The target is a putative glycolipid-binding domain-containing protein from Paenibacillus, possibly just one domain of it.

Target sequence: MKRTAVWENNRTYGSELLEVTLSGTSLRAQSTLITLEDAVPLKIEYQLEAADGWMKRVHLEIPALNRSLYLESTPDHRWLDSDGEEALELAGAIEVDISCTPFTNSLPIRRIEWRLNRPEVCQMVYIKVPELTLHKVEQVYTLIEENNDCRSFEYSSPTYRATLEVDSDGLVKDYPGLFTRKY

The site spans several strands and their connecting loops. At one end, a target loop carries the positively charged R115 and R118, along with N117 and P119. The strands offer two small hydrophobic side chains, V121 and V140, and the polar Q123 and E138. A stretch from S156 through P158 to R161 completes the surface.

The starting design is a helical minibinder of 67 residues: RPLTPEEQADQMRGQLVEAYWRRQQEVAERGGDPGDMISLSELMAQVDEPADNLDAMQAYLDAEAAQ

The predicted pose of the binder on its target:
């Protein structure tokens, strides 16, 4: 099933147009962002392909900065760059968390079978945009509310806490203080 | 109504997460390397056994608070 989402960044000027194809546990996403970073206009593009905790392809480009990033994972959660070199410090991470978008929050949300009020630890590759630096991080999600149209999750990391709301496909509807869904 | 043992375990997992984040931040503030700590995933695996293990989880939380 194809879905389109538009988000606005609430902290800085930025907008995202996401197109995603969802098929069971698999997804393929293409996104374009237009942002101002330190008063510099940037166009950011990324593509993701994932299935059941396996990031088959992660590609980001920022042409104005001549920066790009390619990563893929293996089914046993090793991480490889475009040259096939392993990033050993990332080993064990399941999905990516891209700093400029709420979309990647959907990856663990769609993968995990949630029990109400049971915290789940997620190991992620954090990709900081626009630097495209990588860190393995741990994040905690807890399903705290569910109704016919949406689910609410508490999200925590060492320095950040939020409540986020997702639609029936697991796409973010509201990420208070950071992102607002416009479409 | 009282929490079931499963609900109590889930609540204590949340408390453990908060204690872990505080400890990690304290280590970083003192110039230490948070990477020397047990990972949160490893810690949760140690206390993720049946809900009747609430006393062990509480003992861990108490020990972390004393450090």
């Amino acid at each position: 099933m194809k879905r389109t989402a538009v988000w606005e960044n609430n902290r800085t000027y930025g907008s995202e147009l996401l197109e995603v194809t969802l098929s069971g546990t698999s997804l393929r996403a293409q996104s374009t962002l237009i942002t101002l970073e330190d008063a510099v206009p940037l166009k950011i593009e990324y593509q993701l392909e994932a299935a059941d905790g396996w990031m088959k392809r992660v590609h980001l480009e920022i042409p104005a900065l001549n920066r790009s990033l390619y990563l893929e994972s293996t089914p046993d959660h090793r991480w490889l760059d475009s040259d096939g070199e392993e990033a050993l410090e990332l080993a064990g991470a399941i999905e990516v968390d891209i700093s400029c978008t709420p979309f990647t929050n959907s990856l663990p949300i769609r993968r995990i079978e949630w029990r109400l009020n049971r915290p789940e630890v997620c190991q992620m590759v954090y990709i900081k945009v626009p630097e495209l630096t990588l860190h393995k991080v741990e994040q905690v999600y807890t399903l705290i509310e569910e109704n016919n149209d949406c689910r609410s999750f508490e999200y925590s990391s060492p320095t950040y806490r939020a409540t986020l709301e997702v639609d029936s496909d697991g796409l973010v509807k509201d990420y208070p203080g950071l992102f607002t869904r416009k479409y | 109504r009282p929490l079931t043992p499963e609900e109590q375990a889930d609540q204590m997992r949340g408390q453990l997460v908060e204690a872990y984040w505080r400890r990690q931040q304290e280590v970083a503030e003192r110039g230490g390397d948070p990477g020397d700590m047990i990972s949160l995933s490893e810690l949760m695996a140690q206390v993720d056994e049946p809900a009747d293990n609430l006393d062990a989880m509480q003992a861990y939380l108490d020990a972390e608070a004393a450090q």

Its first helix meets the target through D10, R13, V17 and W21, and its second through L40, S41, M44 and D48. Each candidate is compared with its parent, the best design at that point. All structures and outcomes here are computed predictions about the binding interface, not measurements.

What happens when the binder loses a hydroxyl through S41A? Predicted binding is essentially unchanged. S41, on the second helix, rests against target Q123 and hydrogen bonds to target E138 through both side chain and backbone. Alanine keeps the packing and the backbone bond, which suggests the hydroxyl adds little. The starting design remains the parent.

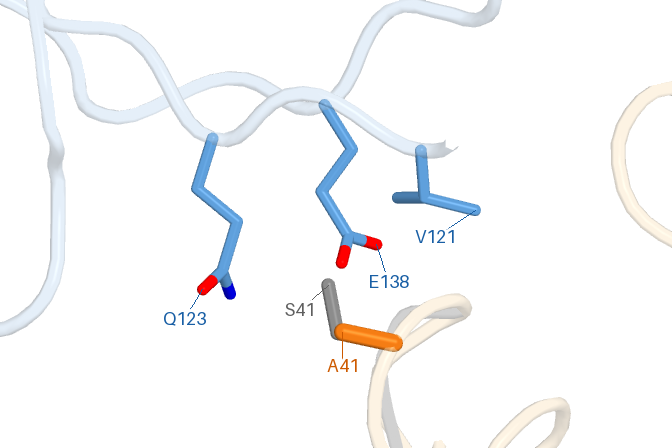
Binder S41A beside target V121, Q123 and E138, with the old side chain in gray, the new one in orange and target residues in blue. Here and below, any dashes link polar atoms that lie close in one sampled model; the discussion ignores those that don't recur across predictions.

How does the neighboring substitution L40D fare? It is predicted to destabilize the complex severely. Binder L40 lies against target V121 and makes a backbone hydrogen bond to target E138. With aspartate, the binder cannot be placed reliably, plausibly because a charged group is costly to bury against valine. Leucine stays.

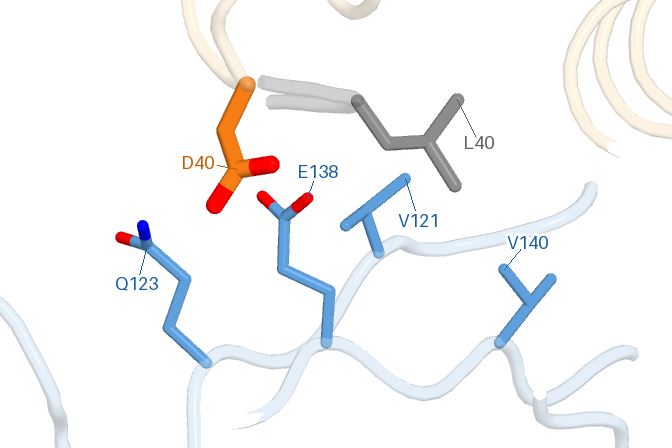
L40D laid onto the parent's pose, near target V121, Q123, E138 and V140.

What about removing a charge from the first helix with D10N? This candidate is predicted to bind better. Binder D10 forms salt bridges with target R115 and R118. Asparagine gives up both while still packing against N117 and R118, and binder W21 loses its contact with target R161. These losses do not explain the gain, though a neutral amide may be easier to shield from water. D10N is carried forward.

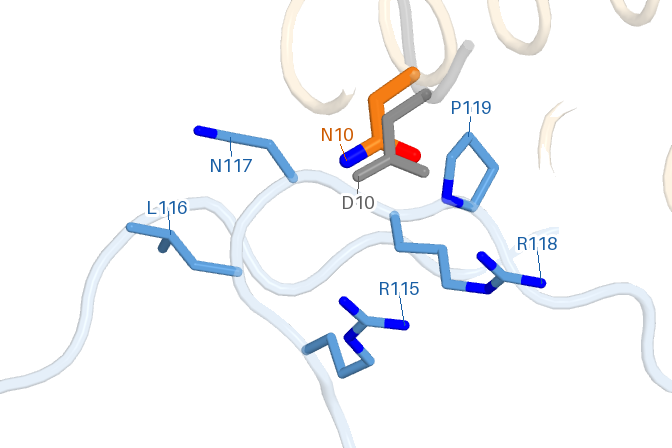
D10N beside the target loop from R115 to P119.

What do N10R and E18A do together? The pair is computed to be strongly unfavorable. In the parent, N10 sits against target N117 and R118, and E18, also on the first helix, pairs with target R161. The candidate has no dependable bound structure. An arginine facing a positive loop could be responsible, as could the missing salt bridge.

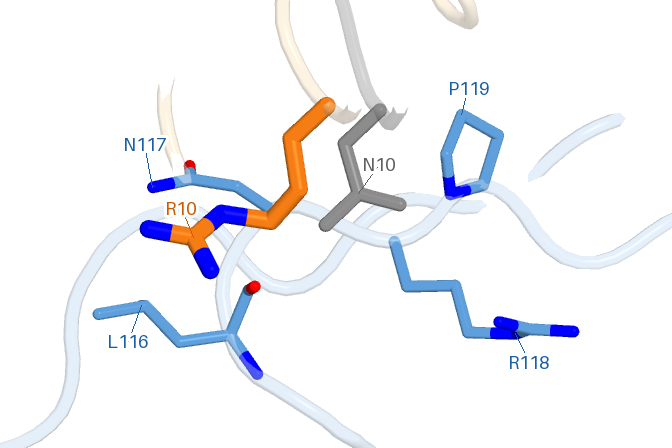
N10R overlaid on the parent's pose, with target L116, N117, R118 and P119.

Suppose the binder gains two acids, S39D and S41E? Predicted binding weakens sharply. S39, in the loop before the second helix, only grazes target E138, while S41 hydrogen bonds to it. No convincing arrangement emerges for the candidate, so repulsion from the negative E138 is only an inference.

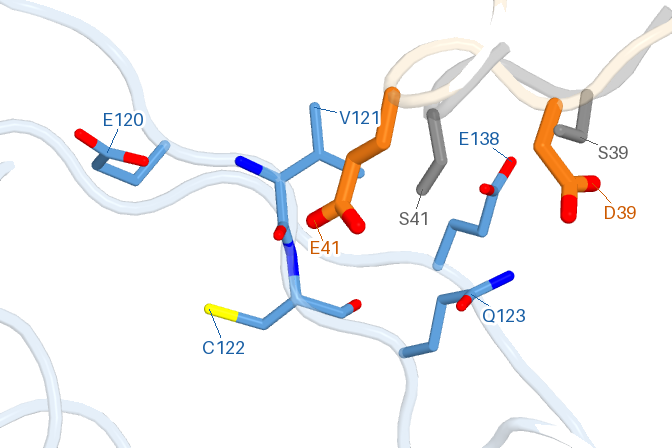
S39D and S41E superimposed on the parent's pose, with target E120, V121, C122, Q123 and E138.

What does one extra carbon do in V17L? It is predicted to impair binding greatly. Binder V17, on the first helix, packs against target V140, and with leucine the binder's placement becomes uncertain. Both residues are hydrophobic, so shape is the likely issue: the longer side chain may not fit.

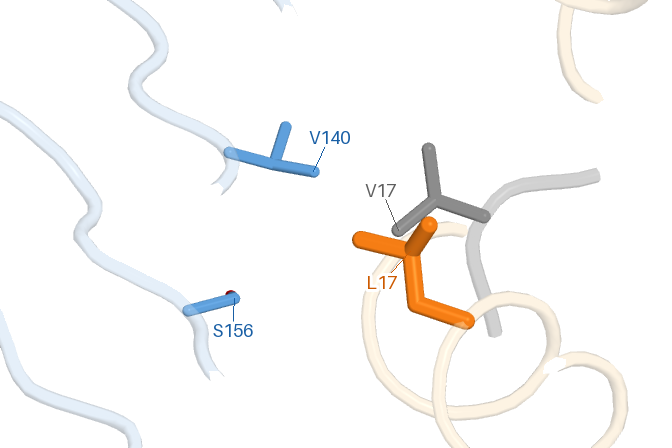
V17L near target V140 and S156.

How about Q24E with S41R? This candidate is predicted to bind far worse. Binder Q24, on the first helix, only brushes target P158, and S41 sits by target Q123 and E138. The new contacts cannot be modelled with confidence. Arginine might seem a natural partner for E138, but both candidates with a long, charged residue at 41 fare badly, hinting at limited room. Each carries a second substitution, however.

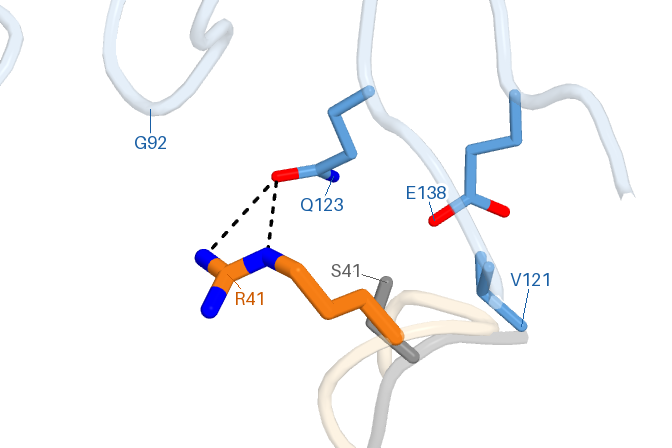
S41R with target G92, V121, Q123 and E138.

What follows from combining E18S and M44P? The complex is predicted to be heavily destabilized. In the parent, E18 pairs with target R161 and M44 lightly touches target V121; the candidate finds no reliable fit. Serine cannot form that salt bridge, and proline probably disrupts the second helix. Either could account for the result.

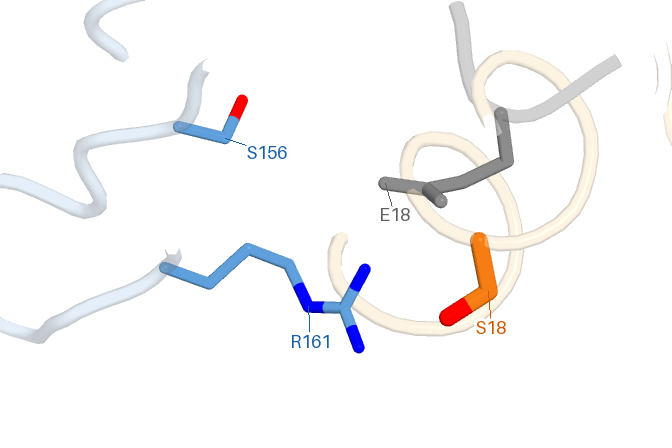
E18S beside target S156 and R161.

And G14A with Q24Y, both on the first helix? Together they are predicted to strengthen binding. A14, like the glycine, scarcely reaches target P119, but Y24 packs against target P158 where glutamine only brushed it. Binder Q25 also gains contact with P158, and binder W21 with target V140. Aromatic rings pack well on proline, and alanine tends to steady a helix, so either substitution may contribute. Both join D10N in the new parent.

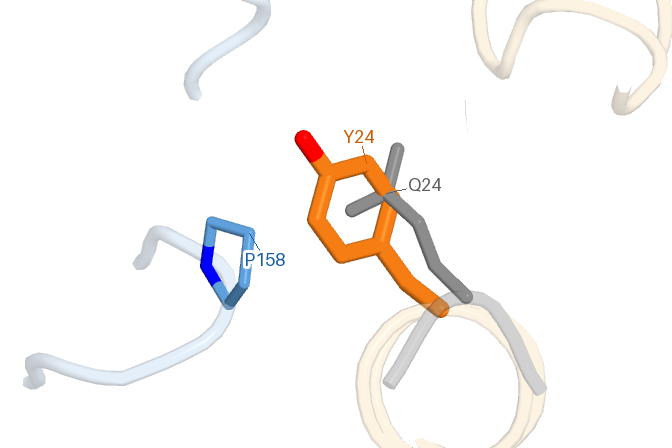
Q24Y beside target P158.

What does R13Y do on this parent? It is predicted to weaken binding. Binder R13 lies against target P119, close to the like charge of target R118. Tyrosine packs against both, and hydrogen bonds appear from binder N10 to the target L116 backbone and from binder S41 to target Q123. However, D52, in a binder loop, loses its salt bridge to R118, which may outweigh those gains. R13 is kept.

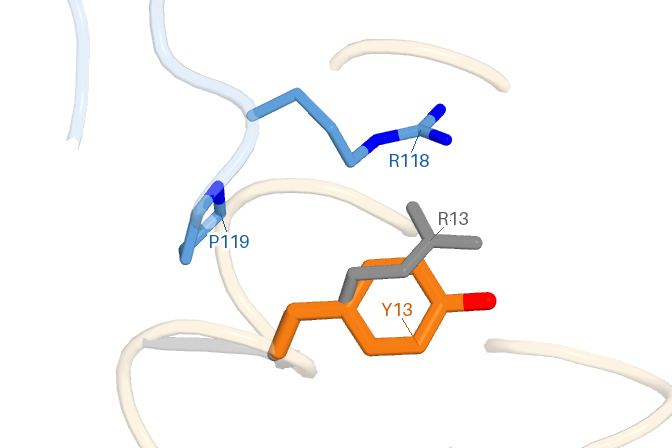
R13Y with target R118 and P119.

What if R13Y comes with Q46R? The combination is computed to be unfavorable. Binder position 46, on the second helix, has no lasting target contact before or after. Y13 again packs against target R118 and P119, and N10 gains a hydrogen bond to R118, but binder D48 and D52 both lose their salt bridges to it.

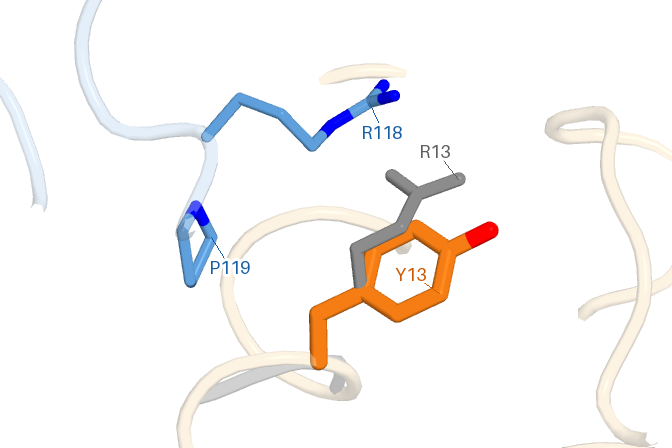
R13Y in the candidate carrying Q46R, beside target R118 and P119.

How does R13Y fare alongside Q25L? This pair is also predicted to impair binding. Binder L25 rests on target P158 as glutamine did, and Y13 contacts target R118 and P119. Binder N10 and S41 gain hydrogen bonds to target R118 and Q123 respectively, yet the D52 salt bridge is again missing.

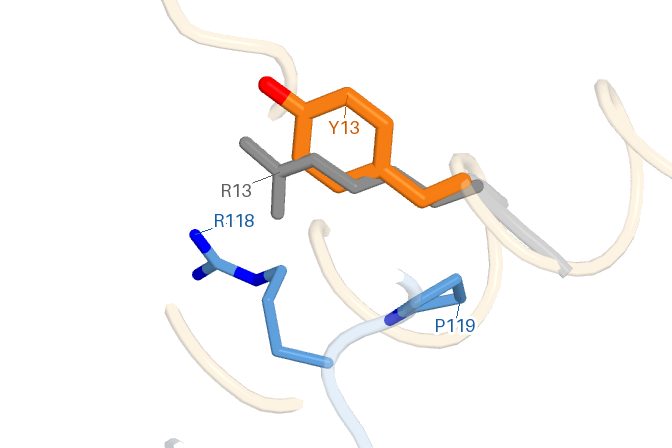
R13Y in the candidate carrying Q25L, beside target R118 and P119.

And R13Y with A65E? Here predicted binding is far worse. Binder position 65, on the third helix, makes no consistent target contact with either residue. Y13 packs as before and S41 bonds to target Q123, while D48 and D52 both release target R118. The contacts do not explain why this drop is so large.

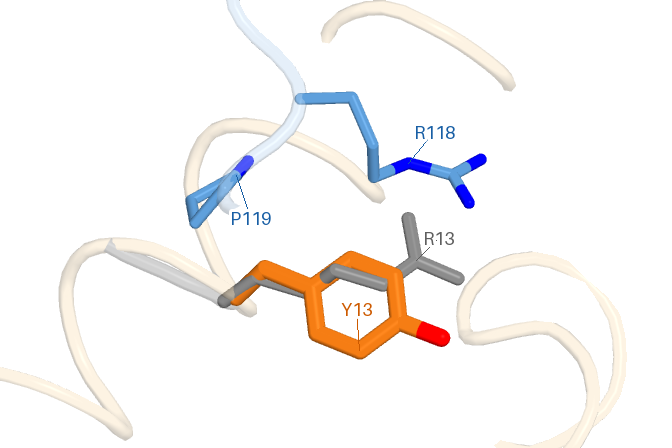
R13Y in the candidate carrying A65E, beside target R118 and P119.

What about R13Y with R23Q? They are predicted to destabilize the complex. Binder position 23, on the first helix, does not steadily engage the target in either form. Y13 meets target R118 and P119, and the D48 and D52 salt bridges disappear. Every Y13 candidate loses at least one bridge to R118, suggesting that the ring disturbs how that arginine meets the binder's acids.

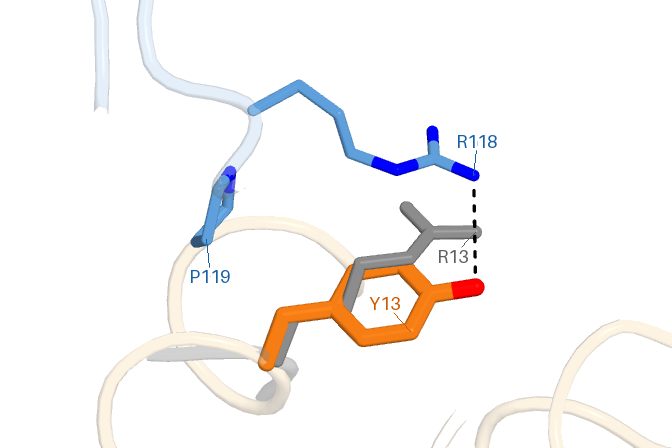
R13Y in the candidate carrying R23Q, beside target R118 and P119.

What does M44L do on the second helix? It is computed to be unfavorable. Leucine packs against target V121 more fully than methionine, and binder S41 gains a hydrogen bond to target Q123, but binder D52 loses its salt bridge to target R118. The branched side chain may shift the helix slightly. Methionine stays.

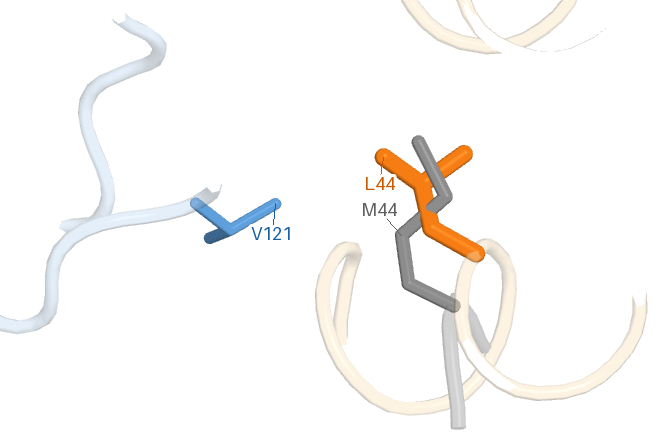
M44L beside target V121.

The best design carries D10N, G14A and Q24Y. It has a confidently modelled interface and is predicted to bind far better than the starting design.

Final sequence: RPLTPEEQANQMRAQLVEAYWRRYQEVAERGGDPGDMISLSELMAQVDEPADNLDAMQAYLDAEAAQ

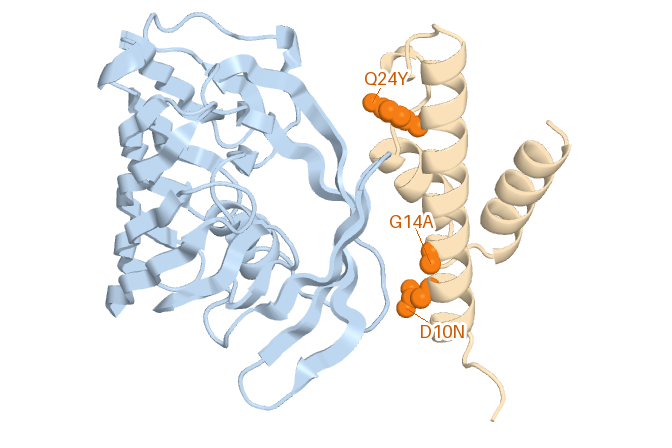
The whole final complex, with the target in pale blue, the binder in pale orange and the side chains from D10N, G14A and Q24Y as orange spheres.

For this target, the predictions favor a closely fitted hydrophobic center: binder V17 against target V140, L40 against target V121, and W21 spread across target E138, V140, S156 to P158 and R161, with a hydrogen bond to S156. Binder position 41 suits a small residue, serine or alanine, that preserves the backbone bond to target E138. Tyrosine at 24, tested together with alanine at 14, extends the packing onto target P158 alongside binder Q25.

Around that center, the predictions favor binder acids facing the target's arginines: E6 with R115, E18 with R161, and D48 and D52 with R118. Position 10 is an exception, where neutral asparagine is preferred to aspartate. They disfavor aspartate at binder position 40, leucine at 17 or 44, and tyrosine at 13. On the weaker evidence of paired substitutions, they also disfavor arginine at 10, losing the acid at 18, long charged residues at 41 and proline at 44. Extra packing is not predicted to pay when it comes with the loss of a salt bridge to target R118.